# Supplementary Note: Sequence Variants of a Nanobody against Thioredoxin from Alistipes

The target is thioredoxin from Alistipes.

Target sequence (possibly one domain of the protein): MKDFDKIIWRDAVTLADFFATWCGPCQAMVPVIDRFQTEMNGRADVYRIDVDDPDMLEIVRRYNISSVPTLVIFRRGEVLWRRSGLIGYRELREAFDTIEQREHAVHH

Starting nanobody sequence (both chains are numbered sequentially from 1): QVQLQESGGGLVQAGGSLRLSCAASGSISSKSTWTWYRQAPGKQREWVATMSRRGFESYASSVEGRFTLSRDNAKNTVYLQMNSLKPEDTAVYYCNLKRQGKDYWGQGTQVTVSS

Structure prediction before any mutation:
């Protein structure tokens, strides 16, 4: 999936995990992201983006990703939430639930 | 070759701030990796933060949100801004520079945080 721009412009919610292979806390984030992906069961798309991947340079610059790990939630091209540093599943889930409730209120 | 000089350490009360500097002498590339480590008495050296060749930052969980890296390429210097200091941050802080497969180390600078 090389056209990340088209993915974040969709109506579906996308969680992006910006990481680097040399980043210890990024490895600790993996089980959190895996659990989130499983529990969402299709309610959100999950992508992991290596900031050192040349194909991702433009996206990394556009959204001013300067530290890893960084999590960003997108929908329809908009950043709905972002957080830098390692977080746990509960914090991620609470953020997602708040965003989902807000998006339902705005569009319904 | 490259020599590193840390500075900015000292004694500070809990909740205070310090800014460490690591200045490199000699010819270096902006494509170097800079890492801060720290070592408290009787403990193993601990990774604190890294700024990659391309400028991406990563922080140990114990310092995330309190410590910030920055770089001044004109001065061949990396900084570690340390805010909201805790007694647990007391250590000798070491700067490491990795360039072309070689590691360069500074002498360390002492940071002491009193309660």
């Amino acid at each position: 999936m090389k056209d990340f721009d088209k993915i974040i412009w969709r109506d579906a919610v996308t969680l992006a995990d910006f990481f680097a292979t040399w980043c210890g806390p990024c490895q600790a984030m993996v089980p959190v992201i895996d659990r989130f992906q499983t529990e969402m069961n299709g309610r959100a798309d999950v992508y992991r983006i290596d900031v050192d991947d040349p194909d991702m340079l433009e996206i990394v610059r556009r959204y001013n990703i300067s530290s890893v790990p960084t999590l960003v939630i997108f929908r329809r091209g908009e950043v709905l939430w972002r957080r830098s540093g390692l977080i746990g599943y509960r914090e991620l889930r609470e953020a997602f639930d708040t965003i989902e409730q807000r998006e339902h209120a705005v569009h319904h | 070759q490259v020599q590193l000089q840390e500075s900015g350490g000292g004694l500070v009360q809990a909740g205070g701030s310090l800014r460490l500097s690591c200045a490199a002498s000699g010819s270096i590339s902006s494509k170097s990796t800079w890492t801060w480590y720290r070592q408290a008495p009787g403990k193993q050296r601990e990774w604190v933060a890294t700024m990659s060749r391309r400028g991406f930052e990563s922080y140990a969980s114990s310092v995330e949100g309190r410590f910030t890296l920055s770089r001044d390429n004109a001065k061949n210097t990396v900084y570690l801004q340390m805010n909201s200091l805790k007694p647990e941050d007391t250590a000798v802080y070491y700067c490491n520079l990795k360039r072309q497969g070689k590691d360069y180390w500074g002498q360390g600078t002492q940071v002491t945080v009193s309660s």

All structures and outcomes below are computed, not measured: each verdict rests on how a structure prediction model scored the interface, and no assay was run.

1. The first variant, G55D, placed an acidic side chain in CDR2 of the starting nanobody, the first parent sequence. Gly55 had made only marginal contact with the target's Ser66. The variant ranked worse than the parent sequence, which was retained. The model could not place Asp55 reliably against the target. Glycine allows a loop more freedom than any other residue, and losing that freedom may have disturbed CDR2.

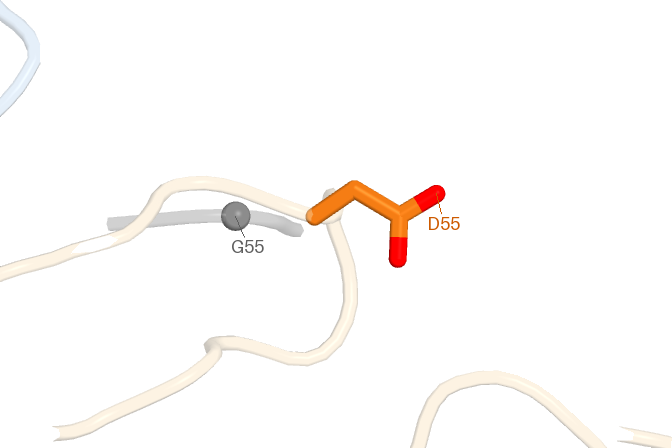
Close-up of G55D, with the old side chain in gray and the new one in orange; target residues are shown in blue where near, but none is close enough to be drawn here. Here and below, any dashes link polar atoms that lie close in one sampled model; the description keeps to bonds found in a majority of the models.

2. S52I exchanged a small polar CDR2 residue for a branched hydrophobic one. In the parent sequence, Ser52 rested against Trp22, in a loop of the target. This replacement is predicted to bind worse and was not kept. No dependable placement was obtained for Ile52, so its contacts cannot be read. The added bulk may have been hard to fit beside the Trp22 ring.

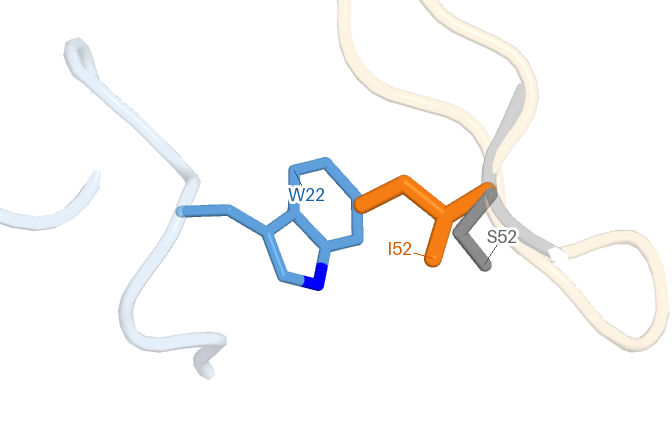
Close-up of S52I, laid onto the earlier design's pose, with the target's Trp22.

3. R53P replaced a long, charged CDR2 side chain with a compact, cyclic one. Arg53 had no steady contact with the target. The variant outperformed the parent sequence in silico and became the new parent. Pro53 made no steady contact either, so the contacts do not explain the gain. Proline is the most rigid residue, and a stiffer loop is one possible reason.

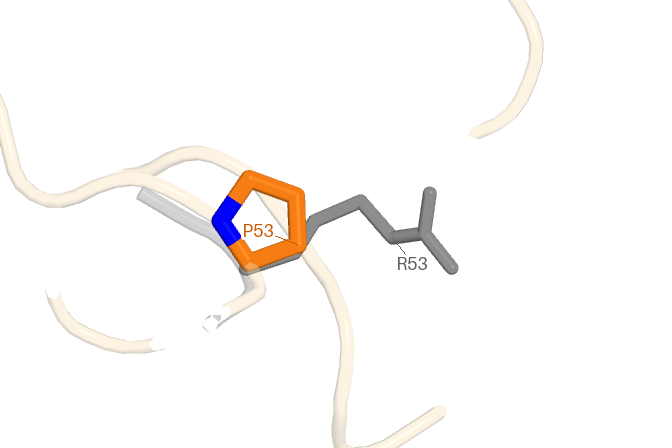
Close-up of R53P, where no target residue is close enough to be drawn.

4. S58G, built on the parent now carrying Pro53, removed a CDR2 side chain altogether. Ser58 had sat against the target's Trp22, Cys23 and Val68, and its side chain had hydrogen-bonded to the backbone of Val68. By the model, the variant is much less likely to bind, and Ser58 was restored. Gly58 was not positioned with any confidence. With no side chain, glycine had nothing to fill the space beside Trp22, which may account for part of the loss.

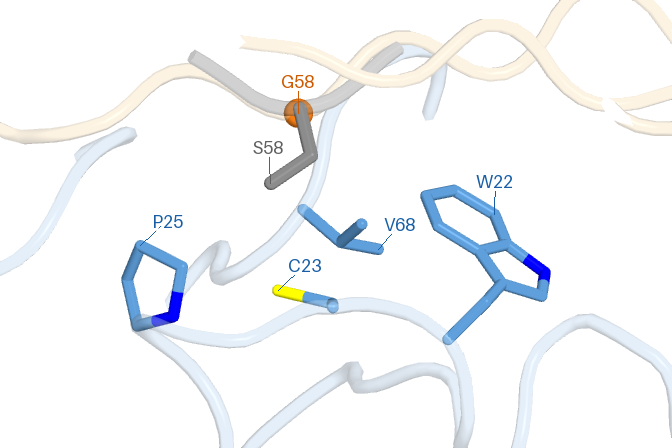
Close-up of S58G, with the target's Trp22, Cys23, Pro25 and Val68.

5. F56M substituted a flexible, unbranched hydrophobic side chain for an aromatic ring. Phe56, in CDR2, had contacted the target's Trp22, Val51, Val60 and Ser66. The replacement is expected to enhance affinity by a large margin, and it joined R53P in the parent sequence. Met56 kept Trp22, Val51 and Ser66, gave up Val60, and gained Ile65, Ser67 and Val68. Its flexibility probably helped it follow this largely hydrophobic surface.

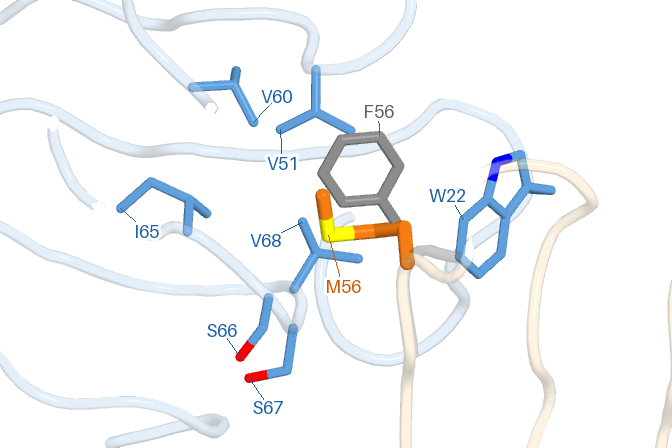
Close-up of F56M, with the target's Trp22, Val51, Val60, Ile65, Ser66, Ser67 and Val68.

6. S58I returned to position 58, this time with a bulky, branched hydrophobic residue. In the current parent sequence, Ser58 lay against the target's Trp22, and its side chain hydrogen-bonded to the backbone of Val68. The variant ranked far worse and was dropped. The model gave no trustworthy position for Ile58. Its size is the likeliest problem, since serine occupied the same place with a much smaller side chain.

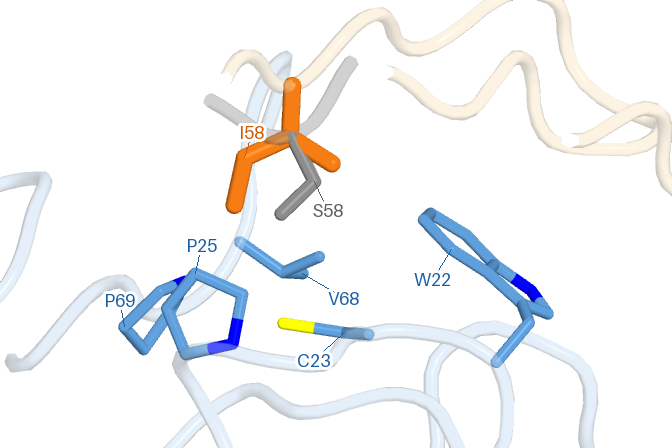
Close-up of S58I, with the target's Trp22, Cys23, Val68 and Pro69 among the residues drawn.

7. S58M tested a longer but unbranched hydrophobic side chain at the same site, again in place of the serine that met Trp22 and bonded to the Val68 backbone. It underperformed the parent sequence in silico by a wide margin, and Ser58 stayed. Once more the placement was too uncertain to interpret. Flexibility did not rescue the larger side chain, which again suggests limited room.

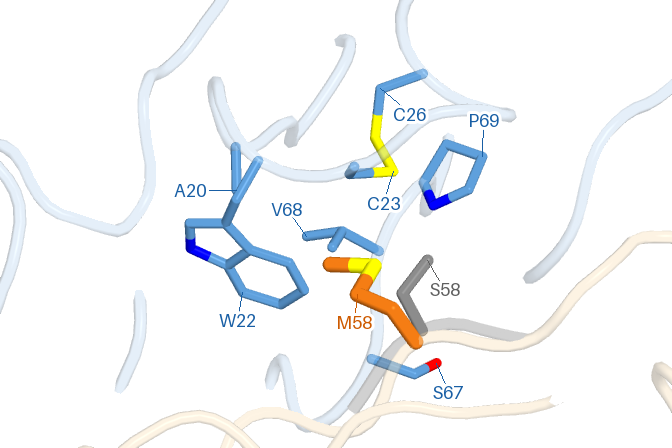
Close-up of S58M, laid onto the earlier design's pose, with the target's Trp22, Cys23, Ser67 and Val68 among the residues drawn.

8. S52D put a negative charge where Ser52 had rested against the target's Trp22. The variant is predicted to bind much worse, and the parent sequence was unchanged. Asp52 of the nanobody could not be placed with confidence. A charged group is poorly suited to an aromatic surface, and the target's own acidic Asp52 lies nearby, so charge is a plausible cause.

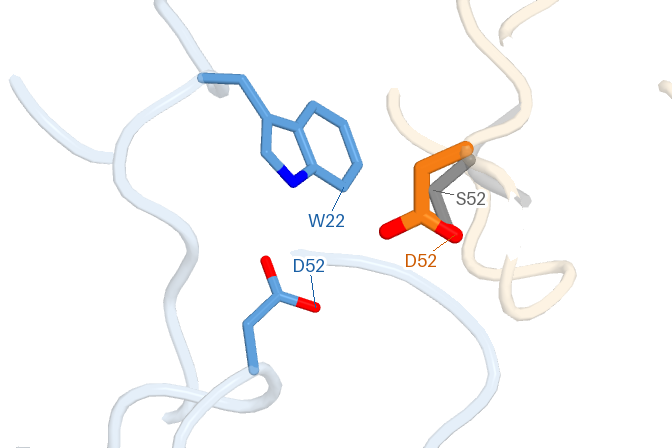
Close-up of S52D, laid onto the earlier design's pose, with the target's Trp22 and Asp52.

9. G55L introduced a sizeable hydrophobic side chain at Gly55, which had only grazed the target's Ser66. The replacement is expected to reduce affinity and was set aside. Leu55 was placed, but it too met Ser66 only marginally. The larger side chain therefore brought no clear new contact, while the loop lost glycine's freedom, a possible cost.

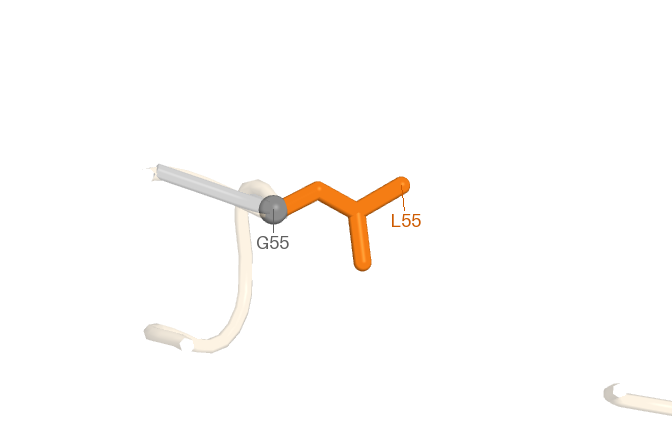
Close-up of G55L, where no target residue is close enough to be drawn.

10. T50R replaced a small CDR2 residue with a long, positively charged one. Thr50 had lain against the target's Trp22. The variant ranked worse than the parent sequence, so Thr50 was kept. Arg50 still contacted Trp22, and its side chain also hydrogen-bonded to that residue's backbone. The contacts thus do not explain the result: an added hydrogen bond came with a poorer prediction.

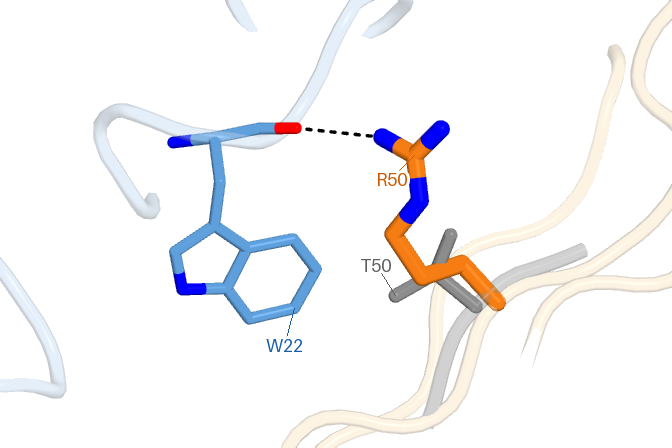
Close-up of T50R, with the target's Trp22.

11. S58A removed the hydroxyl group of Ser58 while keeping a small side chain. That serine had touched the target's Trp22 and hydrogen-bonded to the Val68 backbone. The variant performed about the same as the parent sequence in silico, which gave no reason to adopt it. Ala58 lay against Trp22 and Cys23, and the hydrogen bond was gone. A small side chain therefore seems to matter more here than the bond does.

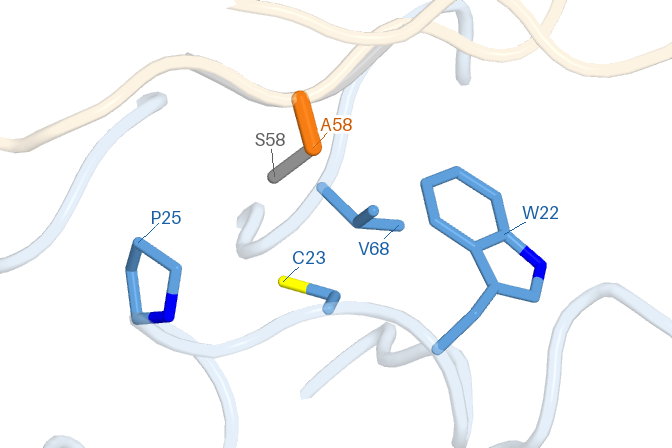
Close-up of S58A, with the target's Trp22, Cys23, Pro25 and Val68.

12. S58T kept the hydroxyl group of Ser58 and added one methyl group, at the site facing the target's Trp22 and the Val68 backbone. By the model, this variant is far less likely to bind, and it was rejected. The position of Thr58 was not predicted reliably. Because the hydroxyl was retained, the extra methyl is the more likely source of trouble, pointing to a tight space.

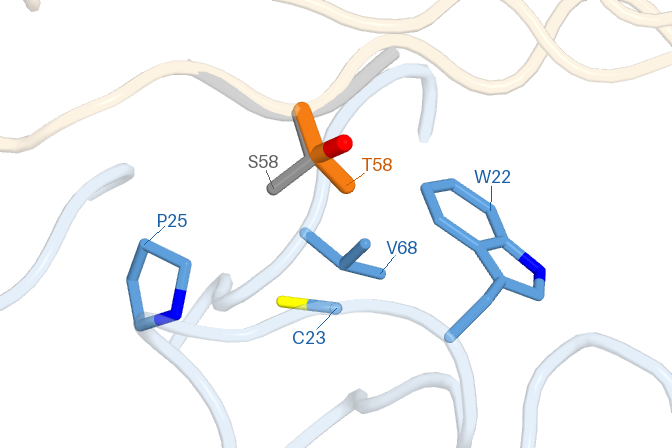
Close-up of S58T, laid onto the earlier design's pose, with the target's Trp22, Cys23, Pro25 and Val68.

13. S52Y placed a large aromatic side chain at Ser52, the small residue in contact with the target's Trp22. The variant ranked far worse, and the parent sequence stood. No clear location emerged for Tyr52. Two aromatic rings can stack favorably, but here the size of tyrosine may have outweighed any such benefit.

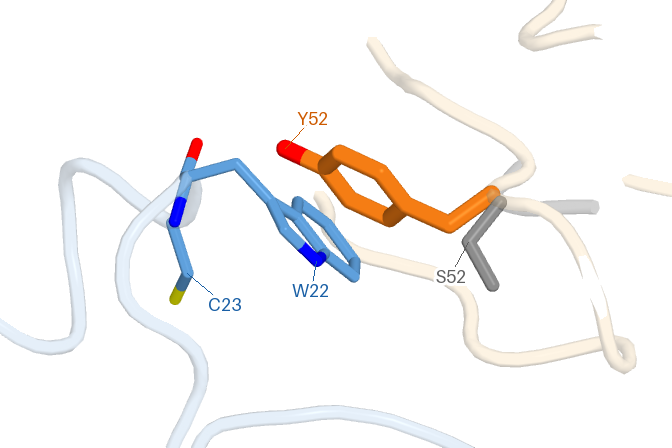
Close-up of S52Y, laid onto the earlier design's pose, with the target's Trp22 and Cys23.

14. Y59V exchanged an aromatic residue at the end of CDR2 for a smaller aliphatic one. Tyr59 had made only slight contact with Pro25, in a helix of the target. The replacement is predicted to bind worse and was not adopted. Val59 kept the same slight contact, so the interface offers no explanation. Tyr59 may instead support the nanobody's own fold, though the contacts cannot show this.

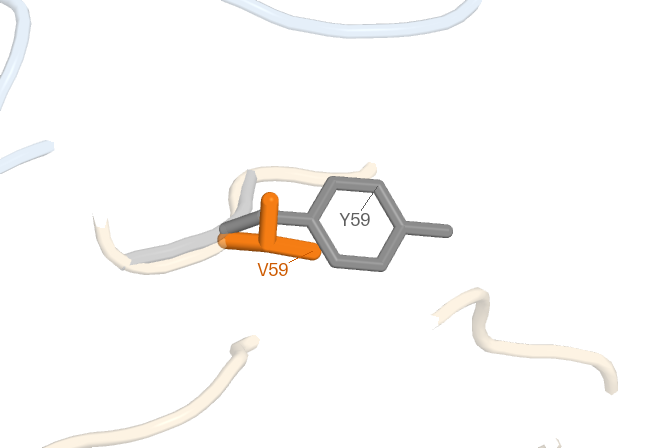
Close-up of Y59V, where no target residue is close enough to be drawn.

15. T50S trimmed a methyl group from Thr50, which had lain against the target's Trp22. The variant underperformed the parent sequence in silico, leaving Thr50 in place. Ser50 retained only a marginal contact with Trp22. The missing methyl probably reduced the hydrophobic contact with the ring.

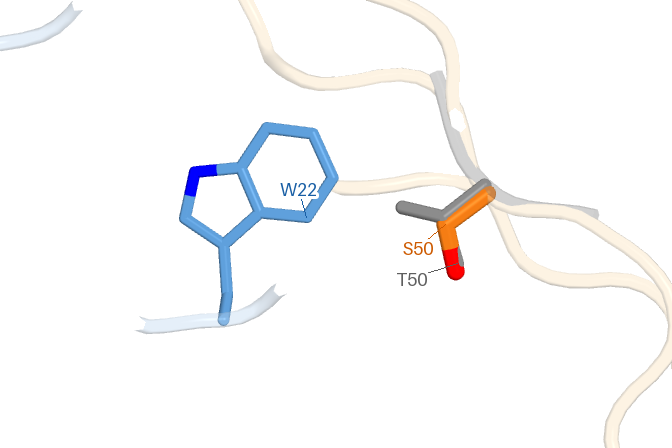
Close-up of T50S, with the target's Trp22.

16. S58H brought a bulky, polar ring to the site where Ser58 met the target's Trp22 and hydrogen-bonded to the Val68 backbone. It is expected to reduce affinity greatly, and Ser58 was retained. His58 had no well-defined placement. Its polarity did not compensate for its size, consistent with a restricted site.

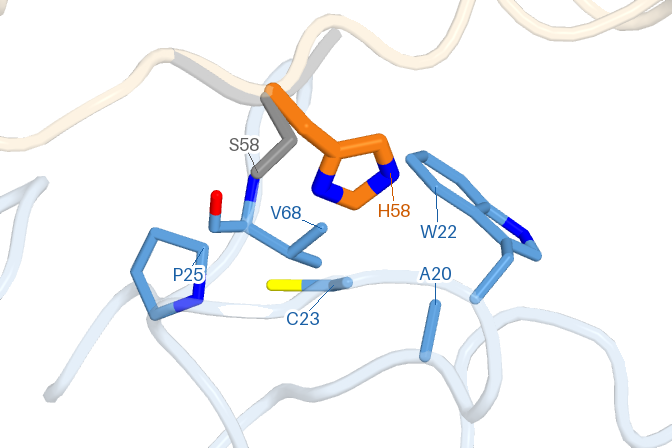
Close-up of S58H, laid onto the earlier design's pose, with the target's Trp22, Cys23, Pro25 and Val68 among the residues drawn.

17. E57K reversed the charge of a CDR2 residue. Glu57 had formed backbone-to-backbone hydrogen bonds with the target's Ser66 and Val68, and had also rested against Ser67. The variant ranked better than the parent sequence and replaced it. Lys57 preserved all of these contacts, while the nanobody's Arg54 gained closer contact with the target's Asp52. Exchanging a negative charge for a positive one may suit a surface that includes this acidic residue.

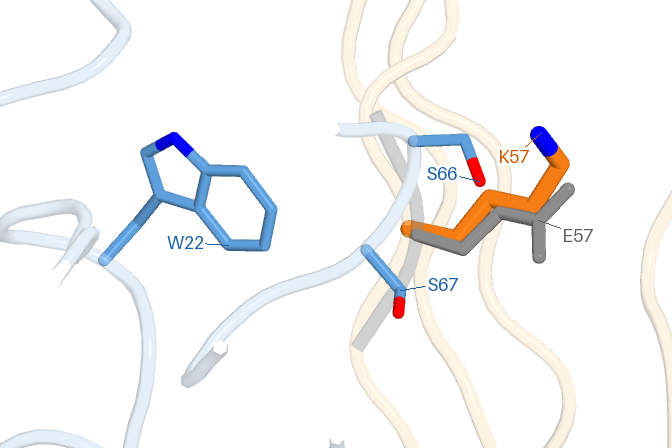
Close-up of E57K, with the target's Trp22, Ser66 and Ser67.

The best design overall was the last variant, R53P + F56M + E57K relative to the start. It ranked far better than the starting nanobody, with a confidently predicted interface.

Final nanobody sequence: QVQLQESGGGLVQAGGSLRLSCAASGSISSKSTWTWYRQAPGKQREWVATMSPRGMKSYASSVEGRFTLSRDNAKNTVYLQMNSLKPEDTAVYYCNLKRQGKDYWGQGTQVTVSS

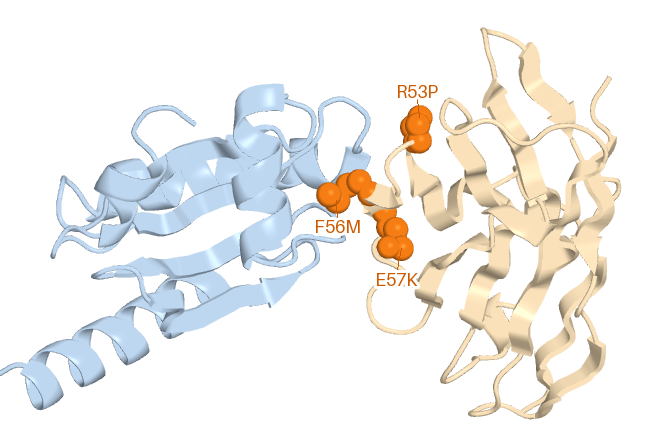
The whole final complex, with the target in pale blue, the nanobody in pale orange, and the side chains that differ from the start as orange spheres.

**What this target wants from a binder.** The predictions favor a CDR2 that covers the target's Trp22 and runs along its Ile65–Val68 loop. Position 56 carries much of this contact and favors a flexible hydrophobic side chain, methionine over phenylalanine. Position 58 needs a small side chain: serine and alanine ranked alike, whereas glycine and every larger residue tried fell far behind. Position 52 favors serine over bulky or acidic replacements, and position 50 favors threonine over both serine and arginine. Lysine is preferred to glutamate at position 57, where the backbone bonds persist with either.

Away from strong contacts, the predictions favor proline at 53, glycine at 55 and tyrosine at 59, for reasons the interface leaves open. Arg54, which forms a salt bridge with the target's Asp52, and Trp47 and Glu64, which touch Pro25 and Gly85, were never varied, so their importance is only suggested by their contacts. The main things to avoid are bulk at 52 and 58, negative charge at 52, and judging a replacement by its hydrogen bonds alone.